# Minibinder design against D-glycero-beta-D-manno-heptose 1,7-bisphosphate 7-phosphatase

The target was D-glycero-beta-D-manno-heptose 1,7-bisphosphate 7-phosphatase from Aliiglaciecola.

Target sequence: MSNKALFLDRDGIVNLDHGYASKPDDIDFVEGIFELCRYFQQRGYLIIIVTNQSGIARGYYSEHAFSALMEWMTKQFAQQGVILTDTFYCPHHPEHGKGPYLRQCTCRKPQPGMLFDAAKKYDLDLATCVMVGDRLSDMEAARSAGVLNRFLVNQQQDSHDGCHKVTELKQIIPTVQRLLG

Starting binder: QLKPLTEKDRKELEKLLKEIAKAVDEGDGDLAHKHMRKFRTKAKPHMSKSQKKAIASAYRKIFDKLVGYDR

Structure prediction before any mutation:
């Protein structure tokens, strides 16, 4: 029996998007994020972060610094009763990367590579997964990976084919209850 | 707890806002980011949750305007 996951963008969904957050002091958690994670975890979803981190490509912080931040993040999730299963990230940028990070890749959203990597690692049925993101690139990565339930969280007038649009995280649970029981 | 702004803090924050605006007008995303990070660090002890959310929304608009400054 295949596994299922809640996929979360980090910046704008887990923490407020302050631009290139790299240290614990940069992190302000979004209201409702841990309640959302607990709801899905209780329903057997793995909790997985998928994030573009072009700040690494631009030289603003290292992969080591990012890993340290995500270790801290994992402990914060645990203190809230949430097991953060894993984090997948893209350190590349096709135009603004430095050295080995200057490249085209398949992991940078809207490409679906991080979702495929997660599915392979955790034996996920991507159709049963849920994606929550705040940008159209999150929606397109999820759509092209075959994720059926996609939530776009923002205040803008943007739309993406077949996604559920909400303005805050707390609105997601009622919709999921109708769709998935 | 929120800390009150000193007059020195206020003047420094106002200067940073002007430098951000100038960097954005000139298309200099790296400089805009540098000044925005200083602004956030200096302002954070004085900001409520709602003000932090408003600043994050403003940062998104600024980065969306700057060519090549996507995440």
């Amino acid at each position: 029996m295949s596994n299922k996951a809640l996929f979360l963008d980090r910046d704008g969904i887990v923490n407020l998007d302050h631009g290139y957050a790299s240290k614990p002091d940069d992190i302000d958690f979004v209201e409702g994020i841990f309640e959302l994670c607990r709801y899905f975890q209780q329903r057997g979803y793995l909790i997985i972060i998928v994030t573009n981190q072009s700040g690494i490509a631009r030289g603003y912080y290292s992969e080591h610094a990012f890993s340290a931040l995500m270790e801290w993040m994992t402990k914060q999730f645990a203190q809230q009763g949430v097991i953060l299963t894993d984090t997948f990230y893209c350190p590349h940028h096709p135009e603004h990367g430095k050295g080995p990070y200057l490249r085209q890749c398949t992991c940078r959203k809207p490409q679906p590579g991080m979702l495929f990597d997660a599915a392979k690692k955790y034996d996920l049925d991507l159709a049963t997964c849920v994606m929550v993101g705040d940008r159209l690139s999150d929606m397109e990565a999820a759509r092209s990976a075959g994720v059926l339930n996609r939530f776009l969280v923002n205040q803008q007038q943007d739309s993406h084919d077949g996604c559920h649009k909400v303005t805050e995280l707390k609105q997601i649970i009622p919709t999921v209850q109708r769709l998935l029981g | 707890q929120l800390k009150p702004l000193t007059e020195k803090d206020r003047k420094e924050l106002e200067k940073l806002l002007k430098e951000i605006a100038k960097a954005v007008d000139e298309g200099d995303g790296d400089l805009a980011h540098k000044h925005m990070r200083k602004f956030r660090t200096k302002a954070k002890p004085h900001m409520s949750k709602s003000q932090k959310k408003a600043i994050a929304s403003a940062y998104r608009k600024i980065f969306d305007k700057l060519v090549g400054y996507d995440r």

All structures and outcomes here were computed, and none was measured in a lab.

## Helix 3 and the target's Leu16, Val30 and Glu31

The first candidate put tyrosine in place of binder Lys49, which had no stable contact, and leucine in place of Phe63, which lay against target Tyr20. Predicted affinity increased, and this design became the parent for further substitutions. Leu63 kept the Tyr20 contact, while Tyr49 packed against target Leu16, Val30 and Glu31 and hydrogen-bonded to the Glu31 backbone. The ring probably covered an unused, partly nonpolar patch, though neither substitution was tested alone.

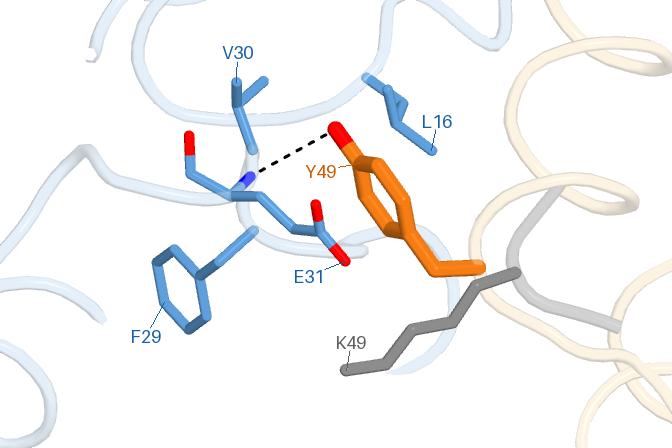
Tyrosine (orange) in place of Lys49 (gray), beside target Leu16, Phe29, Val30 and Glu31 (blue). These views use one predicted model apiece and draw its polar contacts as dashes; some don't hold up in repeat predictions, and the text doesn't count them.

## Helices 2 and 3 along the target's His18 to Asp28

Next came arginine in place of binder Asp30, tryptophan in place of His33 and glutamate in place of Arg40. The old residues touched target Tyr60, Gly19 and Tyr20, and His18, respectively. The result was a poorer predicted binder. Trp33 and Glu40 still reached the same stretch, but Arg30 lacked the hydrogen bond to Tyr60 and sat near target Lys98, which may have repelled it.

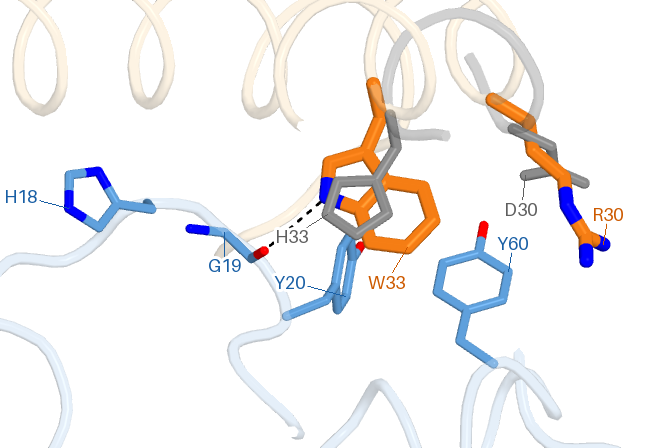
Tryptophan in place of His33 and arginine in place of Asp30, with target His18, Gly19, Tyr20 and Tyr60.

Another candidate had arginine in place of binder Lys44, phenylalanine in place of Ala56 and lysine in place of Arg60. Lys44 had bonded to target Asp28 and the backbone of Asp25 and Ile27, Ala56 had grazed Leu16 to His18, and Arg60 had formed salt bridges with Asp17 and Asp134. Predicted affinity decreased. Phe56 leaned on His18, but Arg44 missed Ile27 and Lys60 lost both salt bridges, suggesting that equal charge did not ensure equal fit.

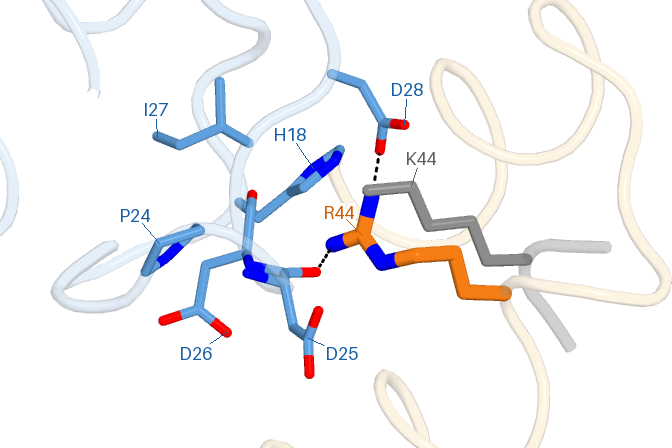
Arginine in place of Lys44, with target His18 and Pro24 to Asp28.

Asparagine in place of binder Arg37 was combined with lysine in place of both Arg40 and Tyr49. Arg37 had contacted target Lys23 and Asp26, Arg40 had held His18, and Tyr49 had covered the Leu16 patch. Together they were expected to hurt badly. All three new side chains only brushed the target, so the cost may have been shared.

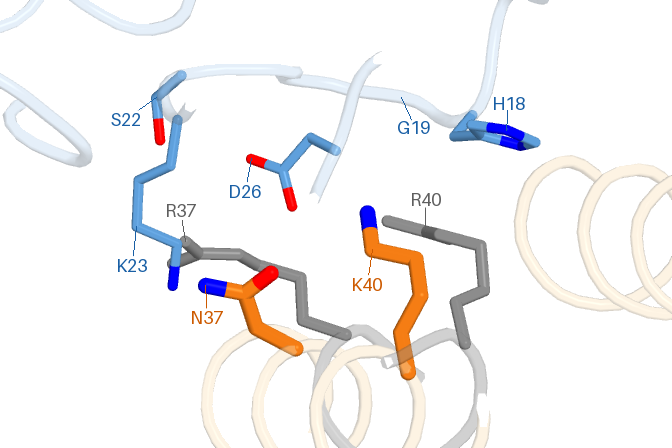
Lysine in place of Arg40 and asparagine in place of Arg37, with target His18, Lys23 and Asp26.

Asparagine in place of binder Arg37 was then paired with histidine in place of Tyr59, which only skimmed target His18. This was a better predicted binder and became the parent. Neither new residue made a firm contact, although binder Arg40 and Arg60 engaged His18 more. Removing a positive charge beside target Lys23 might have offset the lost Asp26 salt bridge, but the cause was unclear.

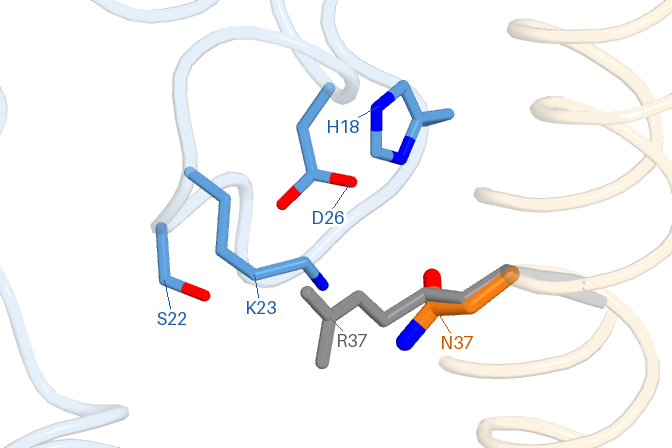
Asparagine in place of Arg37, with target His18, Ser22, Lys23 and Asp26.

## Helix 3 from the target's Tyr20 to Leu16

Threonine was tried in place of binder Val67, which packed against target Tyr20 and bonded to Arg58 through its backbone. The substitution was expected to help and was carried forward. Thr67 kept both contacts and added a hydrogen bond to Tyr20. Threonine is shaped like valine, so it probably supplied a hydroxyl without disturbing the fit.

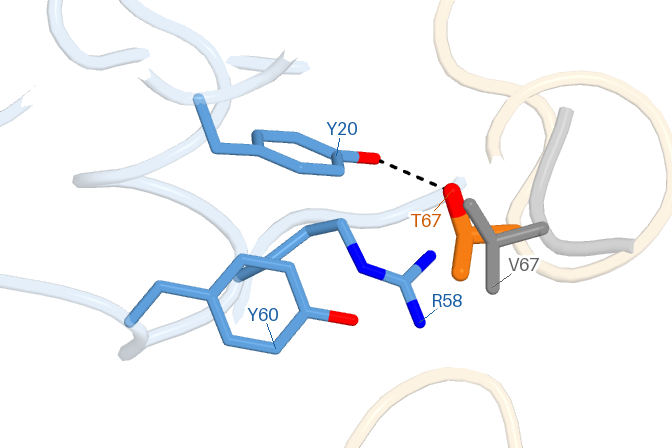
Threonine in place of Val67, with target Tyr20, Arg58 and Tyr60.

The following candidate carried leucine in place of binder Tyr49, on the target's Leu16 patch, and phenylalanine in place of Ala56, which rested on target His18. Predicted affinity fell sharply. Phe56 still touched His18, but Leu49 hardly reached the target and lost the Glu31 hydrogen bond. Nonpolar character alone seemed insufficient at 49, though bulk at 56 may also have contributed.

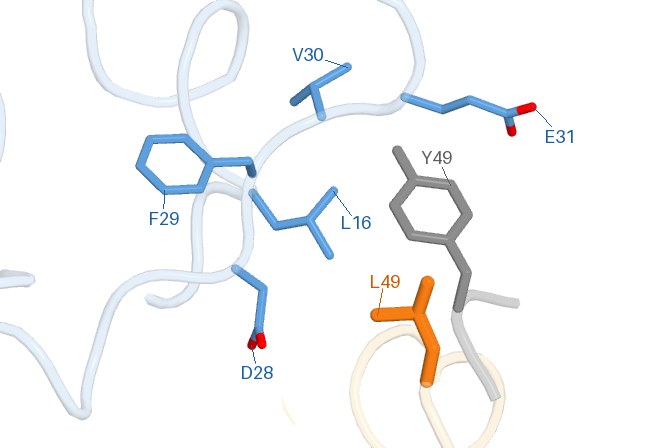
Leucine in place of Tyr49, with target Leu16 and Asp28 to Glu31.

Lysine in place of binder Arg40 and Tyr49 returned, now with aspartate in place of Thr41. Arg40 had bonded to target His18, Tyr49 had covered the Leu16 patch, and Thr41 had grazed Asp25. The combination was a much poorer predicted binder. The binder shifted, and although Asp41 paired with target Lys23, neither lysine held a contact. One new salt bridge apparently could not replace two anchors.

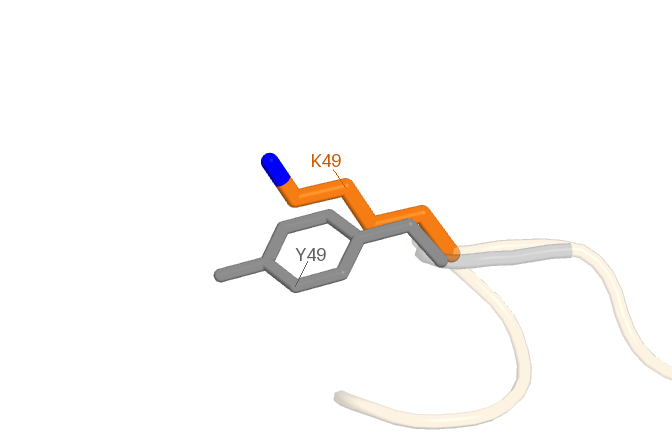
Lysine in place of Tyr49, with the old binder overlaid on the new pose and no target residue near enough to draw.

Glutamate in place of binder Ala56, which lay against target His18, was tested alone. Predicted affinity decreased steeply, even though Glu56 packed against target Leu16 and Asp17 and bonded to the Asp17 backbone. A larger, acidic side chain beside an aspartate probably cost more than those contacts returned.

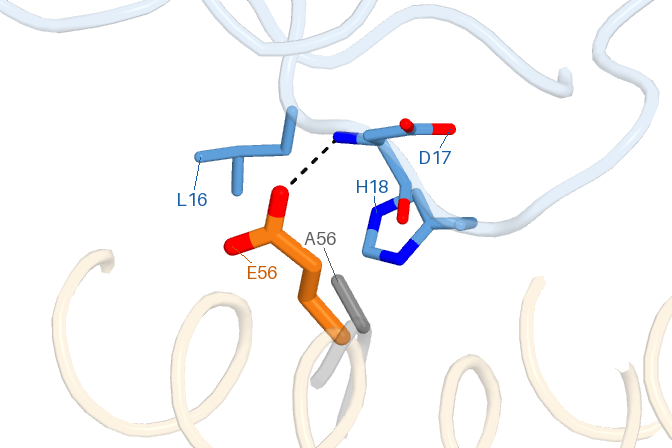
Glutamate in place of Ala56, with target Leu16, Asp17 and His18.

## The binder's tail and helix 2

Proline went in place of binder Arg71, whose backbone bonded to target His93 and Arg108. Predicted affinity was essentially unchanged, and the parent stayed. Pro71 kept the Arg108 bond, gained one to target Ser54 and packed against Arg135. Salt bridges lost elsewhere, including those of binder Arg60, may have cancelled the gains.

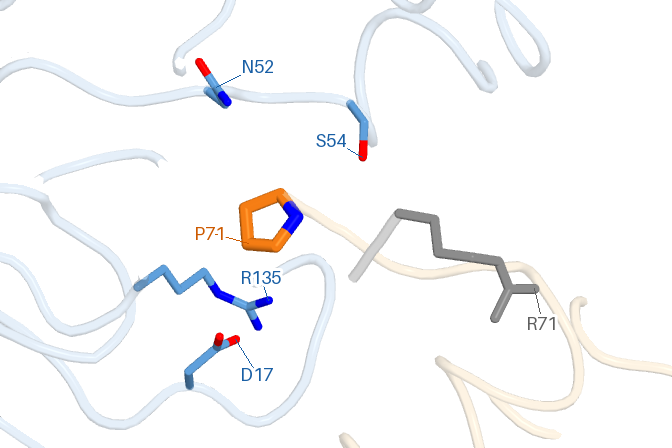
Proline in place of Arg71, with the old binder overlaid on the new pose and target Asp17, Asn52, Ser54 and Arg135.

Proline in place of binder Arg71 was tried again, with arginine in place of Asn37, which grazed target Asp26, and valine in place of Asp64, which had no stable contact. Predicted affinity rose, and all three were kept. Arg37 regained its Asp26 salt bridge and bonded to target Ser22, Pro71 sat much as before, and Val64 made no lasting contact. Since proline alone had been neutral, the gain probably needed at least one of the other two.

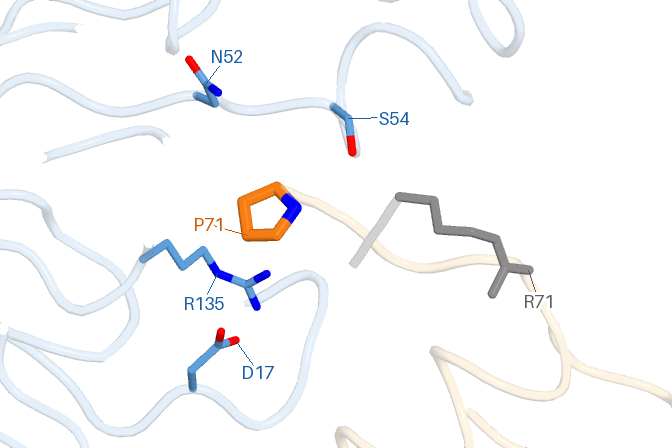
Proline in place of Arg71 in this combination, with the old binder overlaid on the new pose and target Asp17, Asn52, Ser54 and Arg135.

One candidate had threonine in place of binder Arg37, beside target Ser22, Lys23 and Asp26, and glutamine in place of Tyr69, which bonded to target Asp17 and packed along Asp17, Gly19 and Tyr20. The pair was expected to hurt severely. Thr37 only brushed Asp26, and Gln69 kept just Tyr20. An earlier parent had managed with a short residue at 37, so losing the ring was plausibly the larger cost.

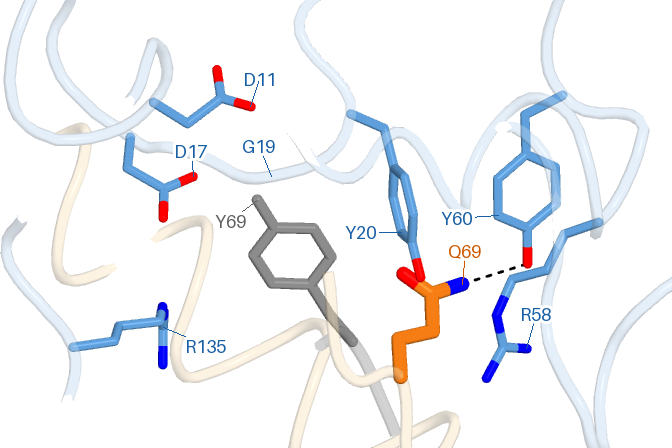
Glutamine in place of Tyr69, with target residues including Asp17, Gly19 and Tyr20.

## Around the target's Tyr60 and Tyr20

Glutamate was put in place of binder Asp30, which packed against and hydrogen-bonded to target Tyr60. Predicted affinity held about level, so Asp30 remained. Glu30 kept the packing without the hydrogen bond, which suggested that this bond mattered little.

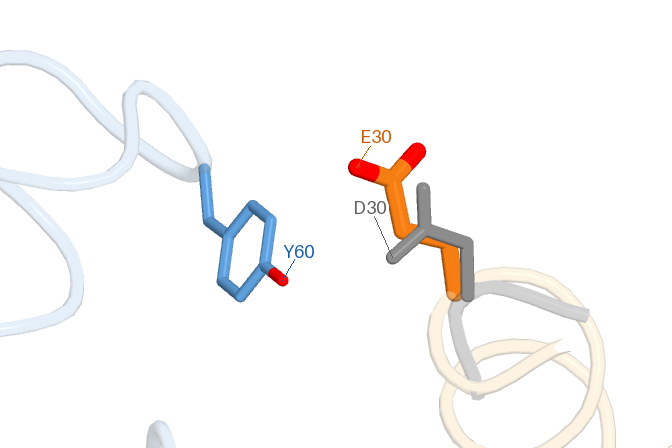
Glutamate in place of Asp30, beside target Tyr60.

Phenylalanine in place of binder Thr67, the hydrogen-bond partner of target Tyr20, gave a far poorer predicted binder. Phe67 kept the backbone bond to target Arg58 but left Tyr20 for Tyr60, which binder His33 no longer touched. The ring was probably too large for a site that accommodated valine and threonine.

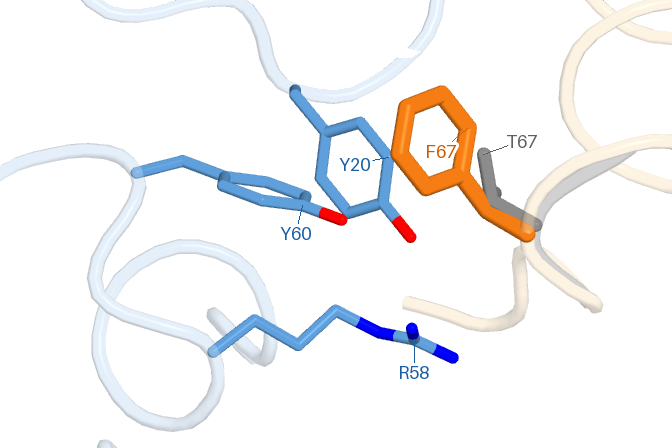
Phenylalanine in place of Thr67, with target Tyr20, Arg58 and Tyr60.

## Helix 2 and the target's Asp25 to Asp28

Leucine in place of binder Arg40 came with glutamate in place of Lys44. Arg40 had bonded to target His18 and Asp26, and Lys44 to Asp28 and the backbone of Asp25 and Ile27. Predicted affinity dropped greatly. Leu40 retained only packing on His18, while Glu44 lost all of lysine's bonds and faced the like charge of Asp28. This acidic stretch appeared to need positive hydrogen-bond donors.

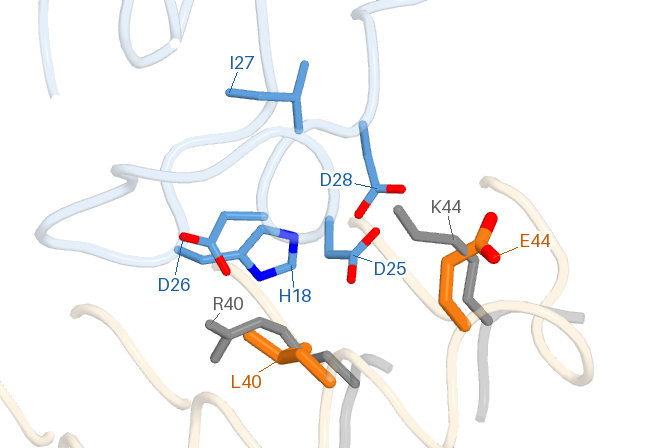
Glutamate in place of Lys44 and leucine in place of Arg40, with target His18 and Asp25 to Asp28.

## What the target wants

The best design was the parent that combined Arg37, Val64 and Pro71 with the earlier Tyr49, His59, Leu63 and Thr67. It was a far better predicted binder than the start, with a confidently modelled interface.

Final binder: QLKPLTEKDRKELEKLLKEIAKAVDEGDGDLAHKHMRKFRTKAKPHMSYSQKKAIASAHRKILVKLTGYDP

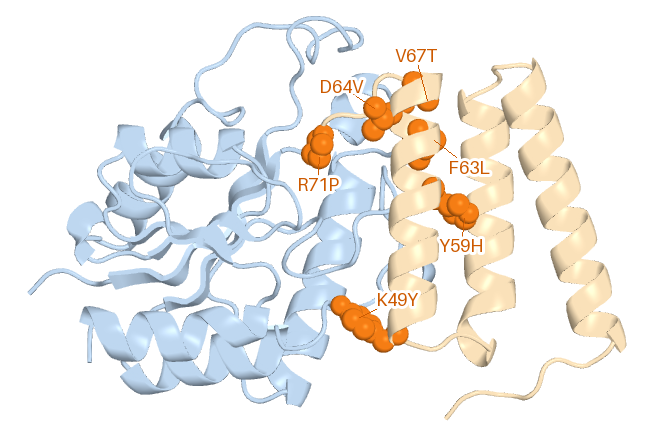
The final complex, with the target pale blue, the binder pale orange and side chains that differ from the start as orange spheres.

The predictions favored tyrosine at binder position 49, spanning target Leu16, Val30 and Glu31, and at 69, along target Asp17 to Tyr20. They also favored binder Arg40 and Lys44 facing target His18 and Asp25 to Asp28, and Arg60 beside target Asp17 and His18. These preferences came from combined substitutions, so individual contributions remained uncertain.

The clearest evidence supported a small hydroxyl-bearing side chain at binder position 67, against target Tyr20, and alanine over glutamate at 56. Position 30 accepted either acid, 71 accepted arginine or proline, and 37 gave mixed evidence. The predictions argued for avoiding bulk at 56 and 67, acids facing the target's aspartates, loss of either tyrosine ring, and lysine standing in for the arginines at 40 and 60.